Swapping side chains on a minibinder for a purine nucleoside phosphoramidase

A loop phenylalanine, offering both an aromatic ring and a backbone open to hydrogen bonding, is the landmark of this site on a purine nucleoside phosphoramidase from Streptomycetaceae. Facing it is a 67-residue minibinder. All structures and binding outcomes here are computed, and none is measured.

Target sequence: MAGEPQADCLFCKMVTKEIPATVVRETETTLAFRDINPQAPTHVLVIPKAHHPNAAALAAAEPQLMADILREAGEVAAGDGIDGTGYRVVFNTGAGAGQTVFHVHAHVLGGRGLNWPPG

Starting binder: SDEEELQFFIEKLGDPEAAERLFNLVKRNGANMFLFMQQVERLVEQYGVEAAKEFVDQAEREFRKQQ

Co-folded model of the target and the binder:
Amino acid sequence: MAGEPQADCLFCKMVTKEIPATVVRETETTLAFRDINPQAPTHVLVIPKAHHPNAAALAAAEPQLMADILREAGEVAAGDGIDGTGYRVVFNTGAGAGQTVFHVHAHVLGGRGLNWPPG
Amino acid sequence: SDEEELQFFIEKLGDPEAAERLFNLVKRNGANMFLFMQQVERLVEQYGVEAAKEFVDQAEREFRKQQ
């Protein structure tokens, strides 16, 4: 049910290594990997290993795991040398906001100037 | 155009029924068609058609939950 892997979820398959990913960080509960269509010099996706469809669902079900995701986003930024110059963490929720994979993921974006409007 | 977008999914997925289902769901839900086209194209390119079809299945299930 909540948190269980889903057979048709590409990100669950990346967690199990069935689908290869360019992993930058991995913890017991999280995975961070490079986006296959990067929109910035740093574009990394940080996901919980447990399957949740979006950020609100994750925060409601496992608040500590949401905090872990944000902590890992900071570690990704530090690892790419952009923690001092700045980075953006984005959760897209729903197709209208550009979510296409329905396993929650934080986009870590940086390594260039980032503008308003954000999209 | 609608015809060009549907044909894009047919060609990339090699499955007209799946392509039509995705196209109609994206359109009915007011989602960004070009993002879905990009995602399908990149998944086919990087991981093959079967991975792209799994992406379609998840998207369909999620869109139905929102109905």

The binder meets the target with helices 3 and 4 and one loop residue. The site is mostly loops, including the one carrying Phe102, plus the helical residues Leu10, Lys13 and Met14. Each variant makes one swap in the incumbent, the best binder so far, and is compared with it.

1. Q: Is the Tyr47Arg variant predicted to bind more tightly or more loosely than the incumbent? A: More loosely. Tyr47, on binder helix 3, lies against the target's Met14, Ile19, Pro20 and Ile36 and hydrogen bonds to the Pro20 backbone. The variant cannot be placed reliably, but a charged arginine is probably a poor match for this greasy patch.

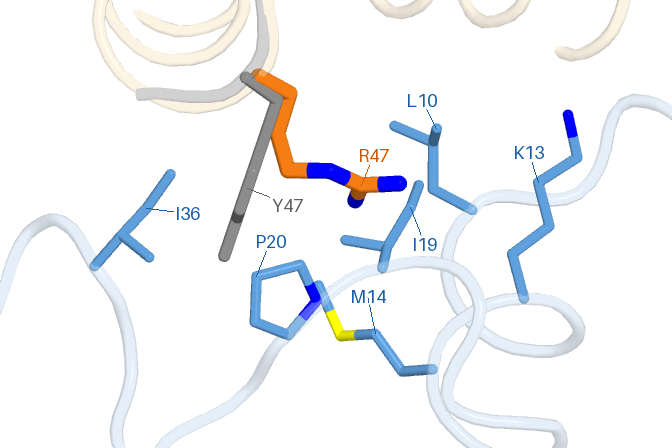
Tyr47Arg overlaid on the incumbent's pose, with the old side chain gray, the new one orange and target residues, including Met14, Ile19 and Pro20, blue. The close-ups each come from a single predicted structure, whose polar contacts are dashed; the discussion ignores those that don't recur across predictions.

2. Q: If we make Gln58Lys, do we lose predicted affinity? A: Yes, it falls. Gln58, on helix 4, touches the target's Asp8 and Phe102 and hydrogen bonds to the Phe102 backbone. No dependable pose emerges with lysine, which may be unable to reproduce the amide's bonding geometry.

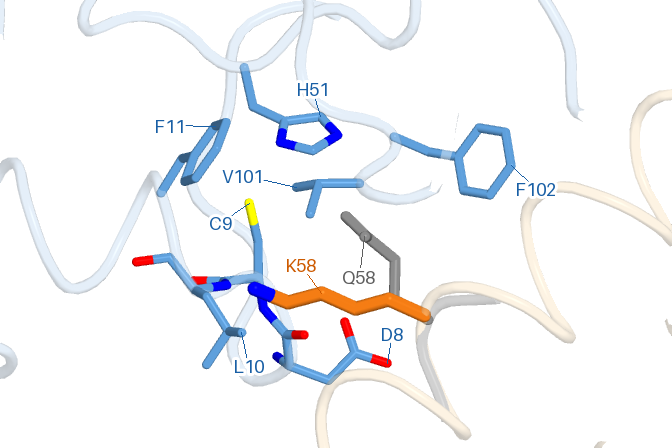
Gln58Lys overlaid on the incumbent's pose, near target Asp8, Cys9 and Phe102.

3. Q: Would Ala31Thr make the binder better? A: Probably not; it looks worse in the prediction. Ala31 sits in a binder loop against the target's Ala95. The variant's placement is uncertain, though a branched threonine could be too bulky for this spot.

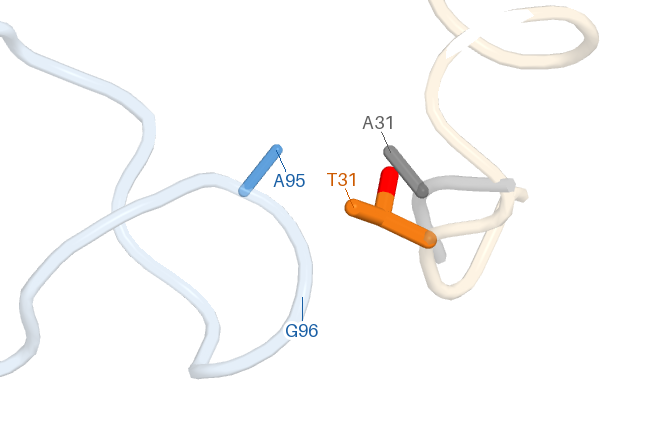
Ala31Thr overlaid on the incumbent's pose, beside target Ala95 and Gly96.

4. Q: Does Asp57Lys improve the binder's computed affinity? A: Yes, it improves, and the variant becomes the incumbent. This helix 4 position touches the target's Asp8 both before and after the swap. No new salt bridge appears, but replacing a negative charge with a positive one next to an aspartate plausibly relieves repulsion.

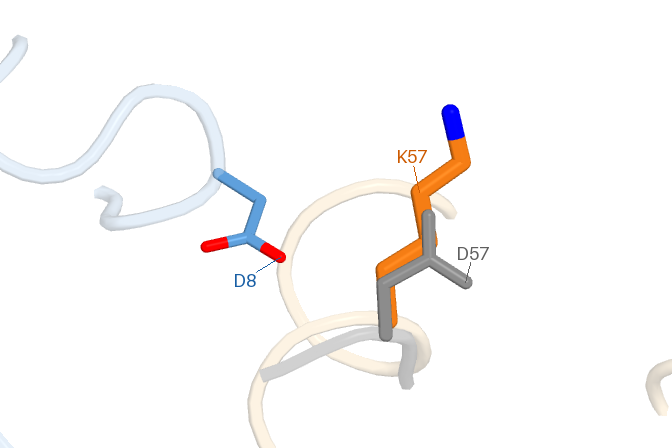
Asp57Lys beside target Asp8.

5. Q: Is the Phe63Leu variant predicted to bind more strongly? A: Yes, far more strongly, and Leu63 joins Lys57 in the incumbent. Phe63, on helix 4, rests on the target's Ala95, whereas leucine only grazes Ala95 and Phe102. Elsewhere, the binder's Phe36 now reaches Ala95, and its Gln66 hydrogen bonds to that residue's backbone. The smaller side chain may let its neighbours settle against the loop.

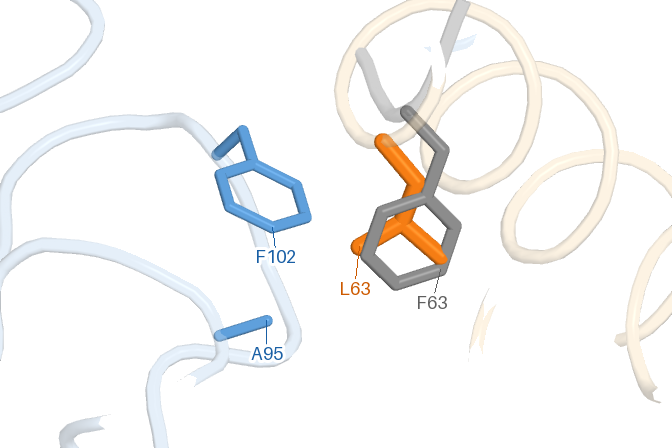
Phe63Leu with target Ala95 and Phe102.

6. Q: True or false: Glu62Asp would impair recognition of the target? A: True, predicted recognition is badly impaired. Glu62, on helix 4, lies against the target's Phe102. Aspartate keeps the charge but is one carbon shorter, so it may fall short of the ring, although there is no trustworthy pose to confirm this.

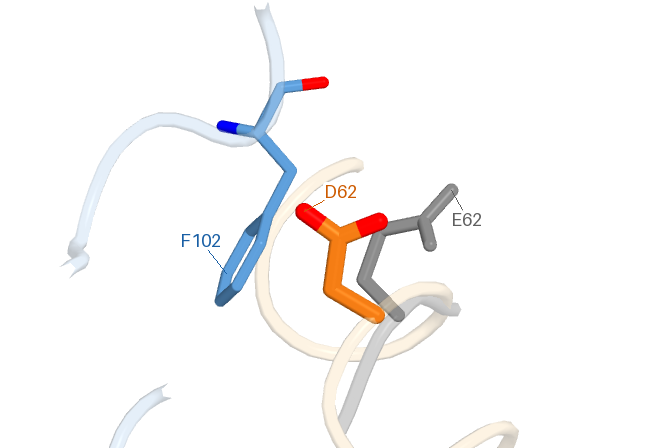
Glu62Asp overlaid on the incumbent's pose, next to target Phe102.

7. Q: Should we expect Leu35Asn to bind more tightly or more loosely? A: Neither; it is predicted to bind about as well, so the incumbent stays. Leu35, on helix 3, covers the target's Gly98, while asparagine only brushes Gly98 and Thr100. That leucine contact appears to contribute little.

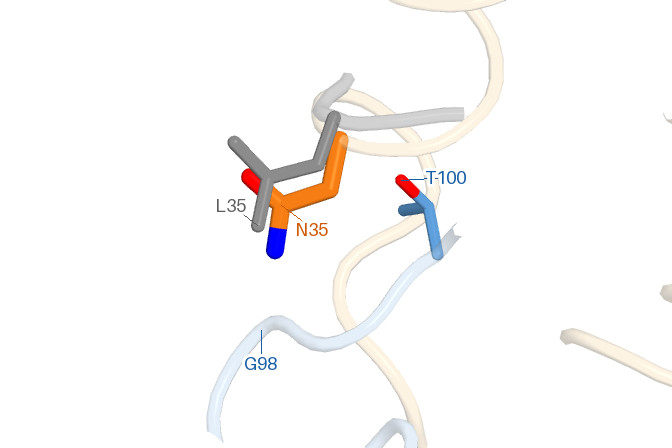
Leu35Asn with target Gly98 and Thr100.

8. Q: If we make Phe55Lys, do we lose affinity? A: Yes, predicted affinity falls steeply. In the incumbent, Phe55 on helix 4 nestles among the target's Leu10, Thr100 and Val101. The variant has no reliable pose, but the likely cost is trading a large ring for a charge in mostly nonpolar surroundings.

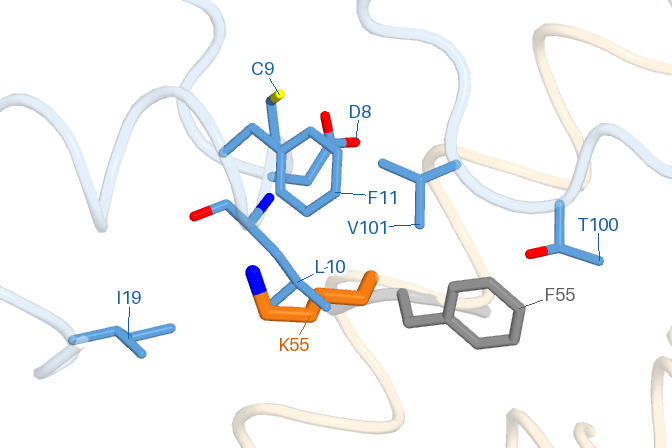
Phe55Lys overlaid on the incumbent's pose, among target Leu10, Thr100 and Val101.

9. Q: Would Tyr47Leu make the binder better? A: Probably not; its modelled binding looks far worse. Leucine is hydrophobic, like the target's Met14 and Ile19, but lacks tyrosine's reach and has no hydroxyl to offer the Pro20 backbone. The pose is unresolved, yet the result suggests that greasiness alone is insufficient here.

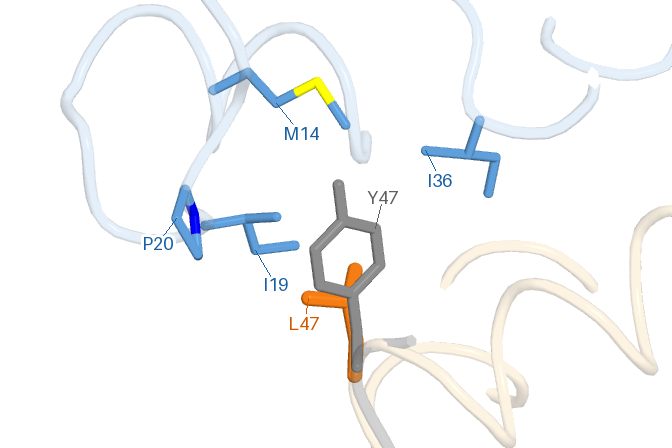
Tyr47Leu overlaid on the incumbent's pose, facing target Met14, Ile19, Pro20 and Ile36.

10. Q: Can you tell me whether Leu35Tyr improves affinity? A: It does not; predicted affinity drops. Tyrosine sits against the target's Gly98 just as leucine does, so the contacts do not explain the loss. Since the smaller asparagine is tolerated, bulk is a possible cause.

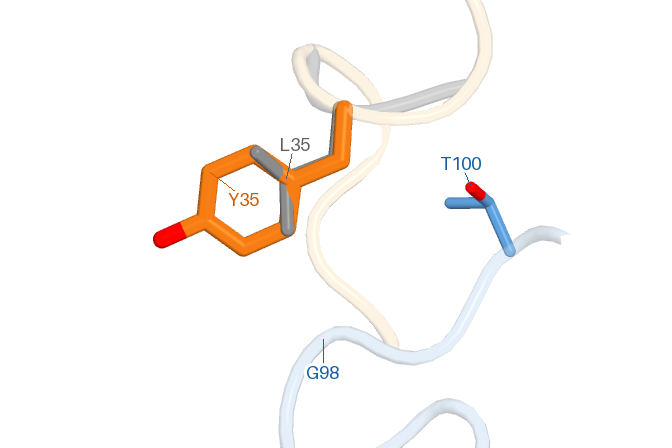
Leu35Tyr with target Gly98 and Thr100.

11. Q: Is the Tyr47Ile variant predicted to bind more strongly? A: No, it appears to bind much more weakly. Its placement is uncertain, but isoleucine cannot supply tyrosine's hydrogen bond to the target's Pro20. Together with arginine and leucine, it points to a need for the ring, the hydroxyl or both.

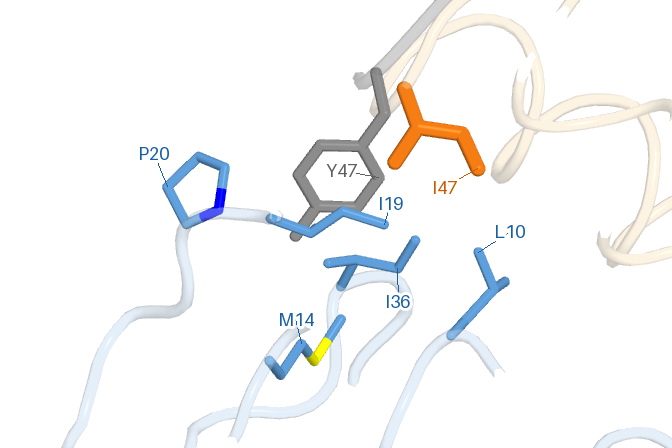
Tyr47Ile overlaid on the incumbent's pose, near target Met14, Ile19, Pro20 and Ile36.

12. Q: True or false: Gln58Asn would impair recognition? A: True, and the predicted loss is large. The shorter amide gives up the target's Phe102, backbone bond included, and instead touches and hydrogen bonds to Asp8. The binder's Glu54 and Lys57 lose Asp8, and its Phe36 loses Ala95. A new hydrogen bond from binder Arg42 to target Asn37 apparently cannot compensate.

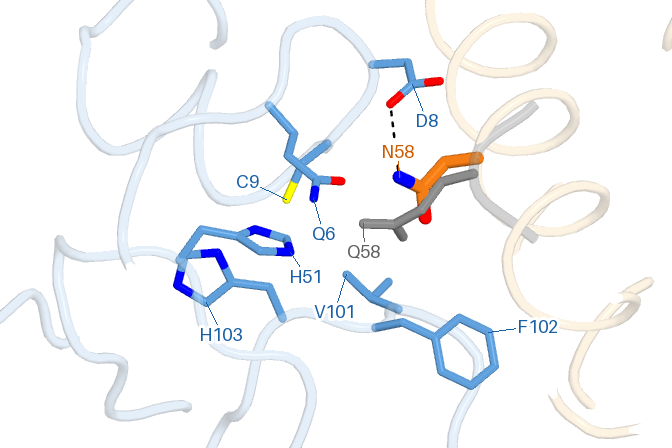
Gln58Asn with target Asp8, Cys9 and Phe102.

13. Q: Does Glu54Lys bind more tightly or more loosely than the incumbent? A: Far more loosely, by prediction. Glu54, on helix 4, touches the target's Asp8 and forms a salt bridge with its Lys13. The variant yields no credible pose, but lysine would presumably turn that attraction into repulsion.

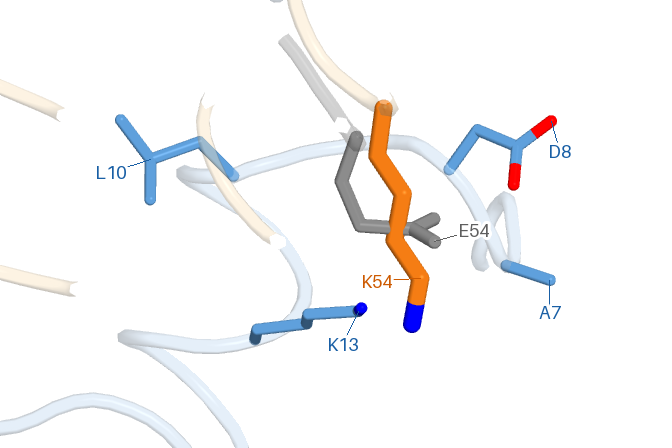
Glu54Lys with target Asp8 and Lys13.

14. Q: If we make Glu54Tyr, do we lose affinity? A: Yes, computed affinity falls. Tyrosine leans on the target's Asp8 and Lys13, but the salt bridge is gone. The loss is milder than with lysine, which fits a neutral residue forfeiting the attraction without adding repulsion.

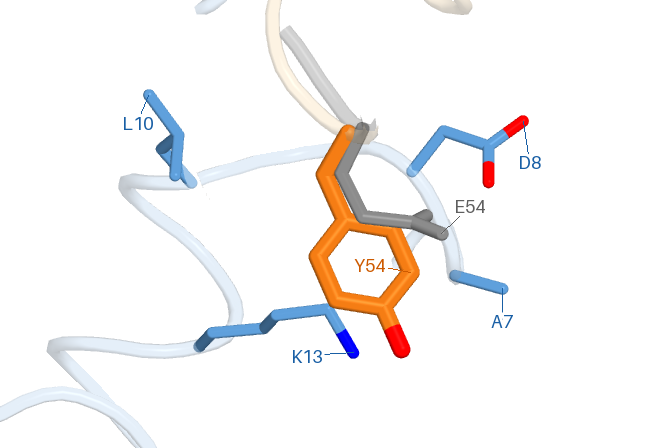
Glu54Tyr with target Asp8 and Lys13.

15. Q: Would Phe36Leu make the binder better? A: Probably not; the prediction is much worse. Phe36, on helix 3, spans the target's Ala95 and Thr100, and leucine keeps only Thr100. The binder's Gln39 adds packing against Thr100, but its Ala31 and Gln66 both let go of Ala95. The ring may hold this whole part of the interface together.

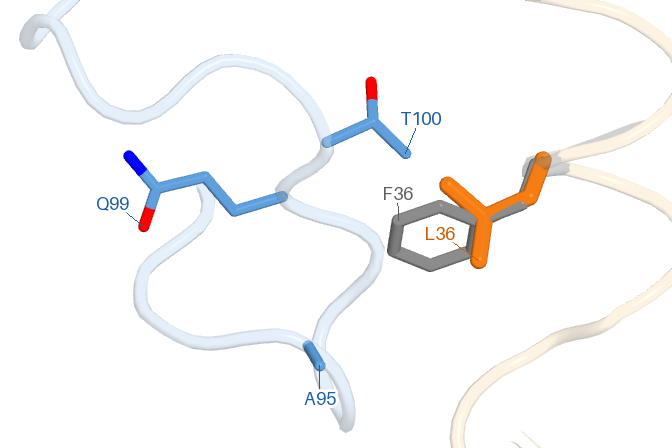
Phe36Leu with target Ala95, Gln99 and Thr100.

16. Q: Does Gln58Val improve affinity for the target? A: No, predicted affinity drops sharply. Valine touches the target's Asp8 but loses Phe102, and its side chain cannot hydrogen bond. Binder Gln39 also loses its bond to Thr100, while binder Phe55 and Lys57 part from Leu10 and Asp8, respectively. All three replacements suggest that position 58 needs both glutamine's length and its amide.

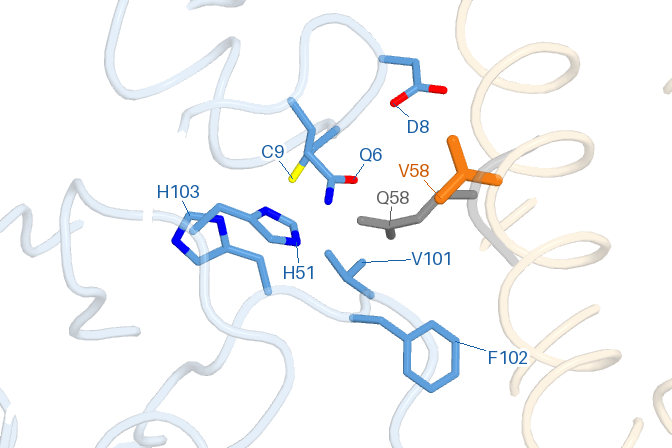
Gln58Val with target Asp8, Val101 and Phe102.

17. Q: Is the Glu62Gln variant predicted to bind more strongly? A: No, far more weakly. Glutamine keeps glutamate's length but removes its charge, and no reliable pose results. The original contact with the target's Phe102 does not explain why charge should matter, but this and the aspartate result imply that charge and reach both count.

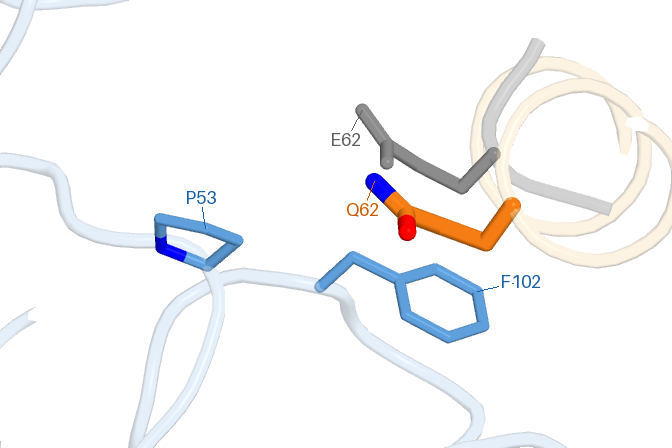
Glu62Gln with target Pro53 and Phe102.

18. Q: True or false: Ala51Ile would impair recognition? A: False; predicted recognition improves, and this variant becomes the incumbent. Ala51, on helix 4, scarcely reaches the target's Leu10, whereas isoleucine settles against its Ile19. Binder Glu54 trades its salt bridge with Lys13 for simple contact, so the added hydrophobic packing seems to outweigh that loss.

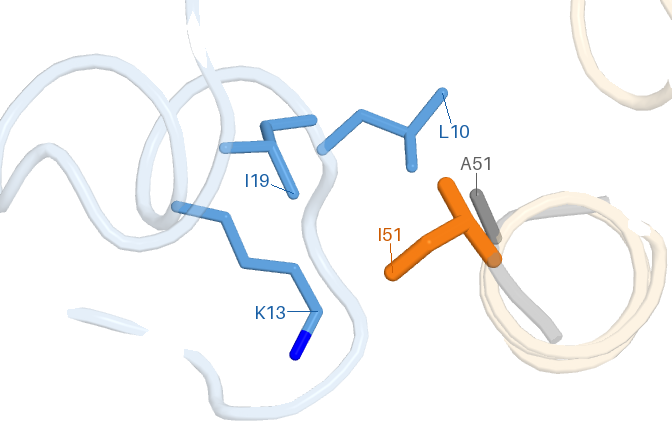
Ala51Ile with target Leu10, Lys13 and Ile19.

19. Q: Is Arg42Lys expected to bind more tightly or more loosely? A: Neither; it comes out about level, and the incumbent stays. Arg42, on helix 3, touches the target's Ile36 and Asn37 and hydrogen bonds to the latter. Lysine keeps only Ile36, but binder Gln38 picks up a bond to Asn37 and binder Ile51 reaches Lys13, which may balance the account.

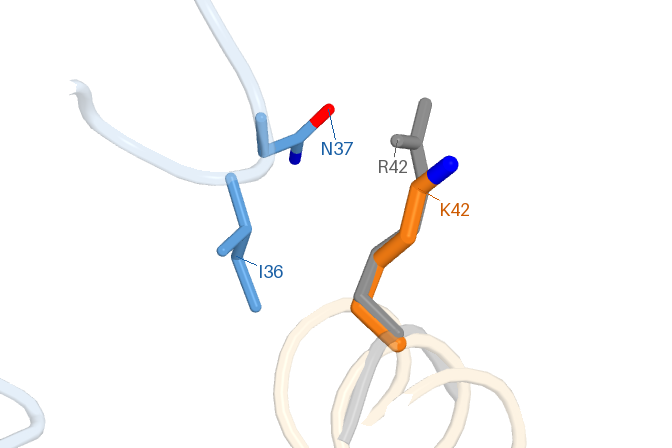
Arg42Lys with target Ile36 and Asn37.

The best design overall is Ala51Ile/Asp57Lys/Phe63Leu. It is predicted to bind far better than the start, and its interface is modelled with confidence.

Final binder: SDEEELQFFIEKLGDPEAAERLFNLVKRNGANMFLFMQQVERLVEQYGVEIAKEFVKQAERELRKQQ

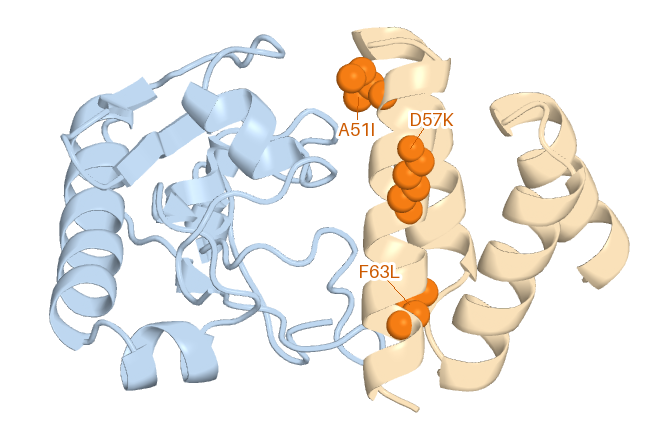
The final complex, with the target pale blue, the binder pale orange and the Ala51Ile/Asp57Lys/Phe63Leu side chains as orange spheres.

What does this target want from a binder? The predictions favor three aromatic anchors: Tyr47 on the target's Met14, Ile19 and Pro20, Phe55 among its Leu10, Thr100 and Val101, and Phe36 across its Ala95 and Thr100. At the target's Phe102 they favor glutamine at binder position 58, for the backbone hydrogen bond, and glutamate at 62. Even close chemical relatives fare poorly at those two positions.

Around that core, the predictions favor lysine at binder position 57 beside the target's Asp8, and glutamate at 54 beside its Lys13. Size preferences are local: the larger isoleucine at 51, the smaller leucine at 63, and a compact alanine at 31. Position 42 accepts arginine or lysine, and 35 accepts leucine or asparagine. The changes to avoid are replacing the anchor rings with aliphatic or charged side chains, shortening 58 or 62, putting lysine at 54 or 58, neutralizing either glutamate, and adding bulk at 31 or 35.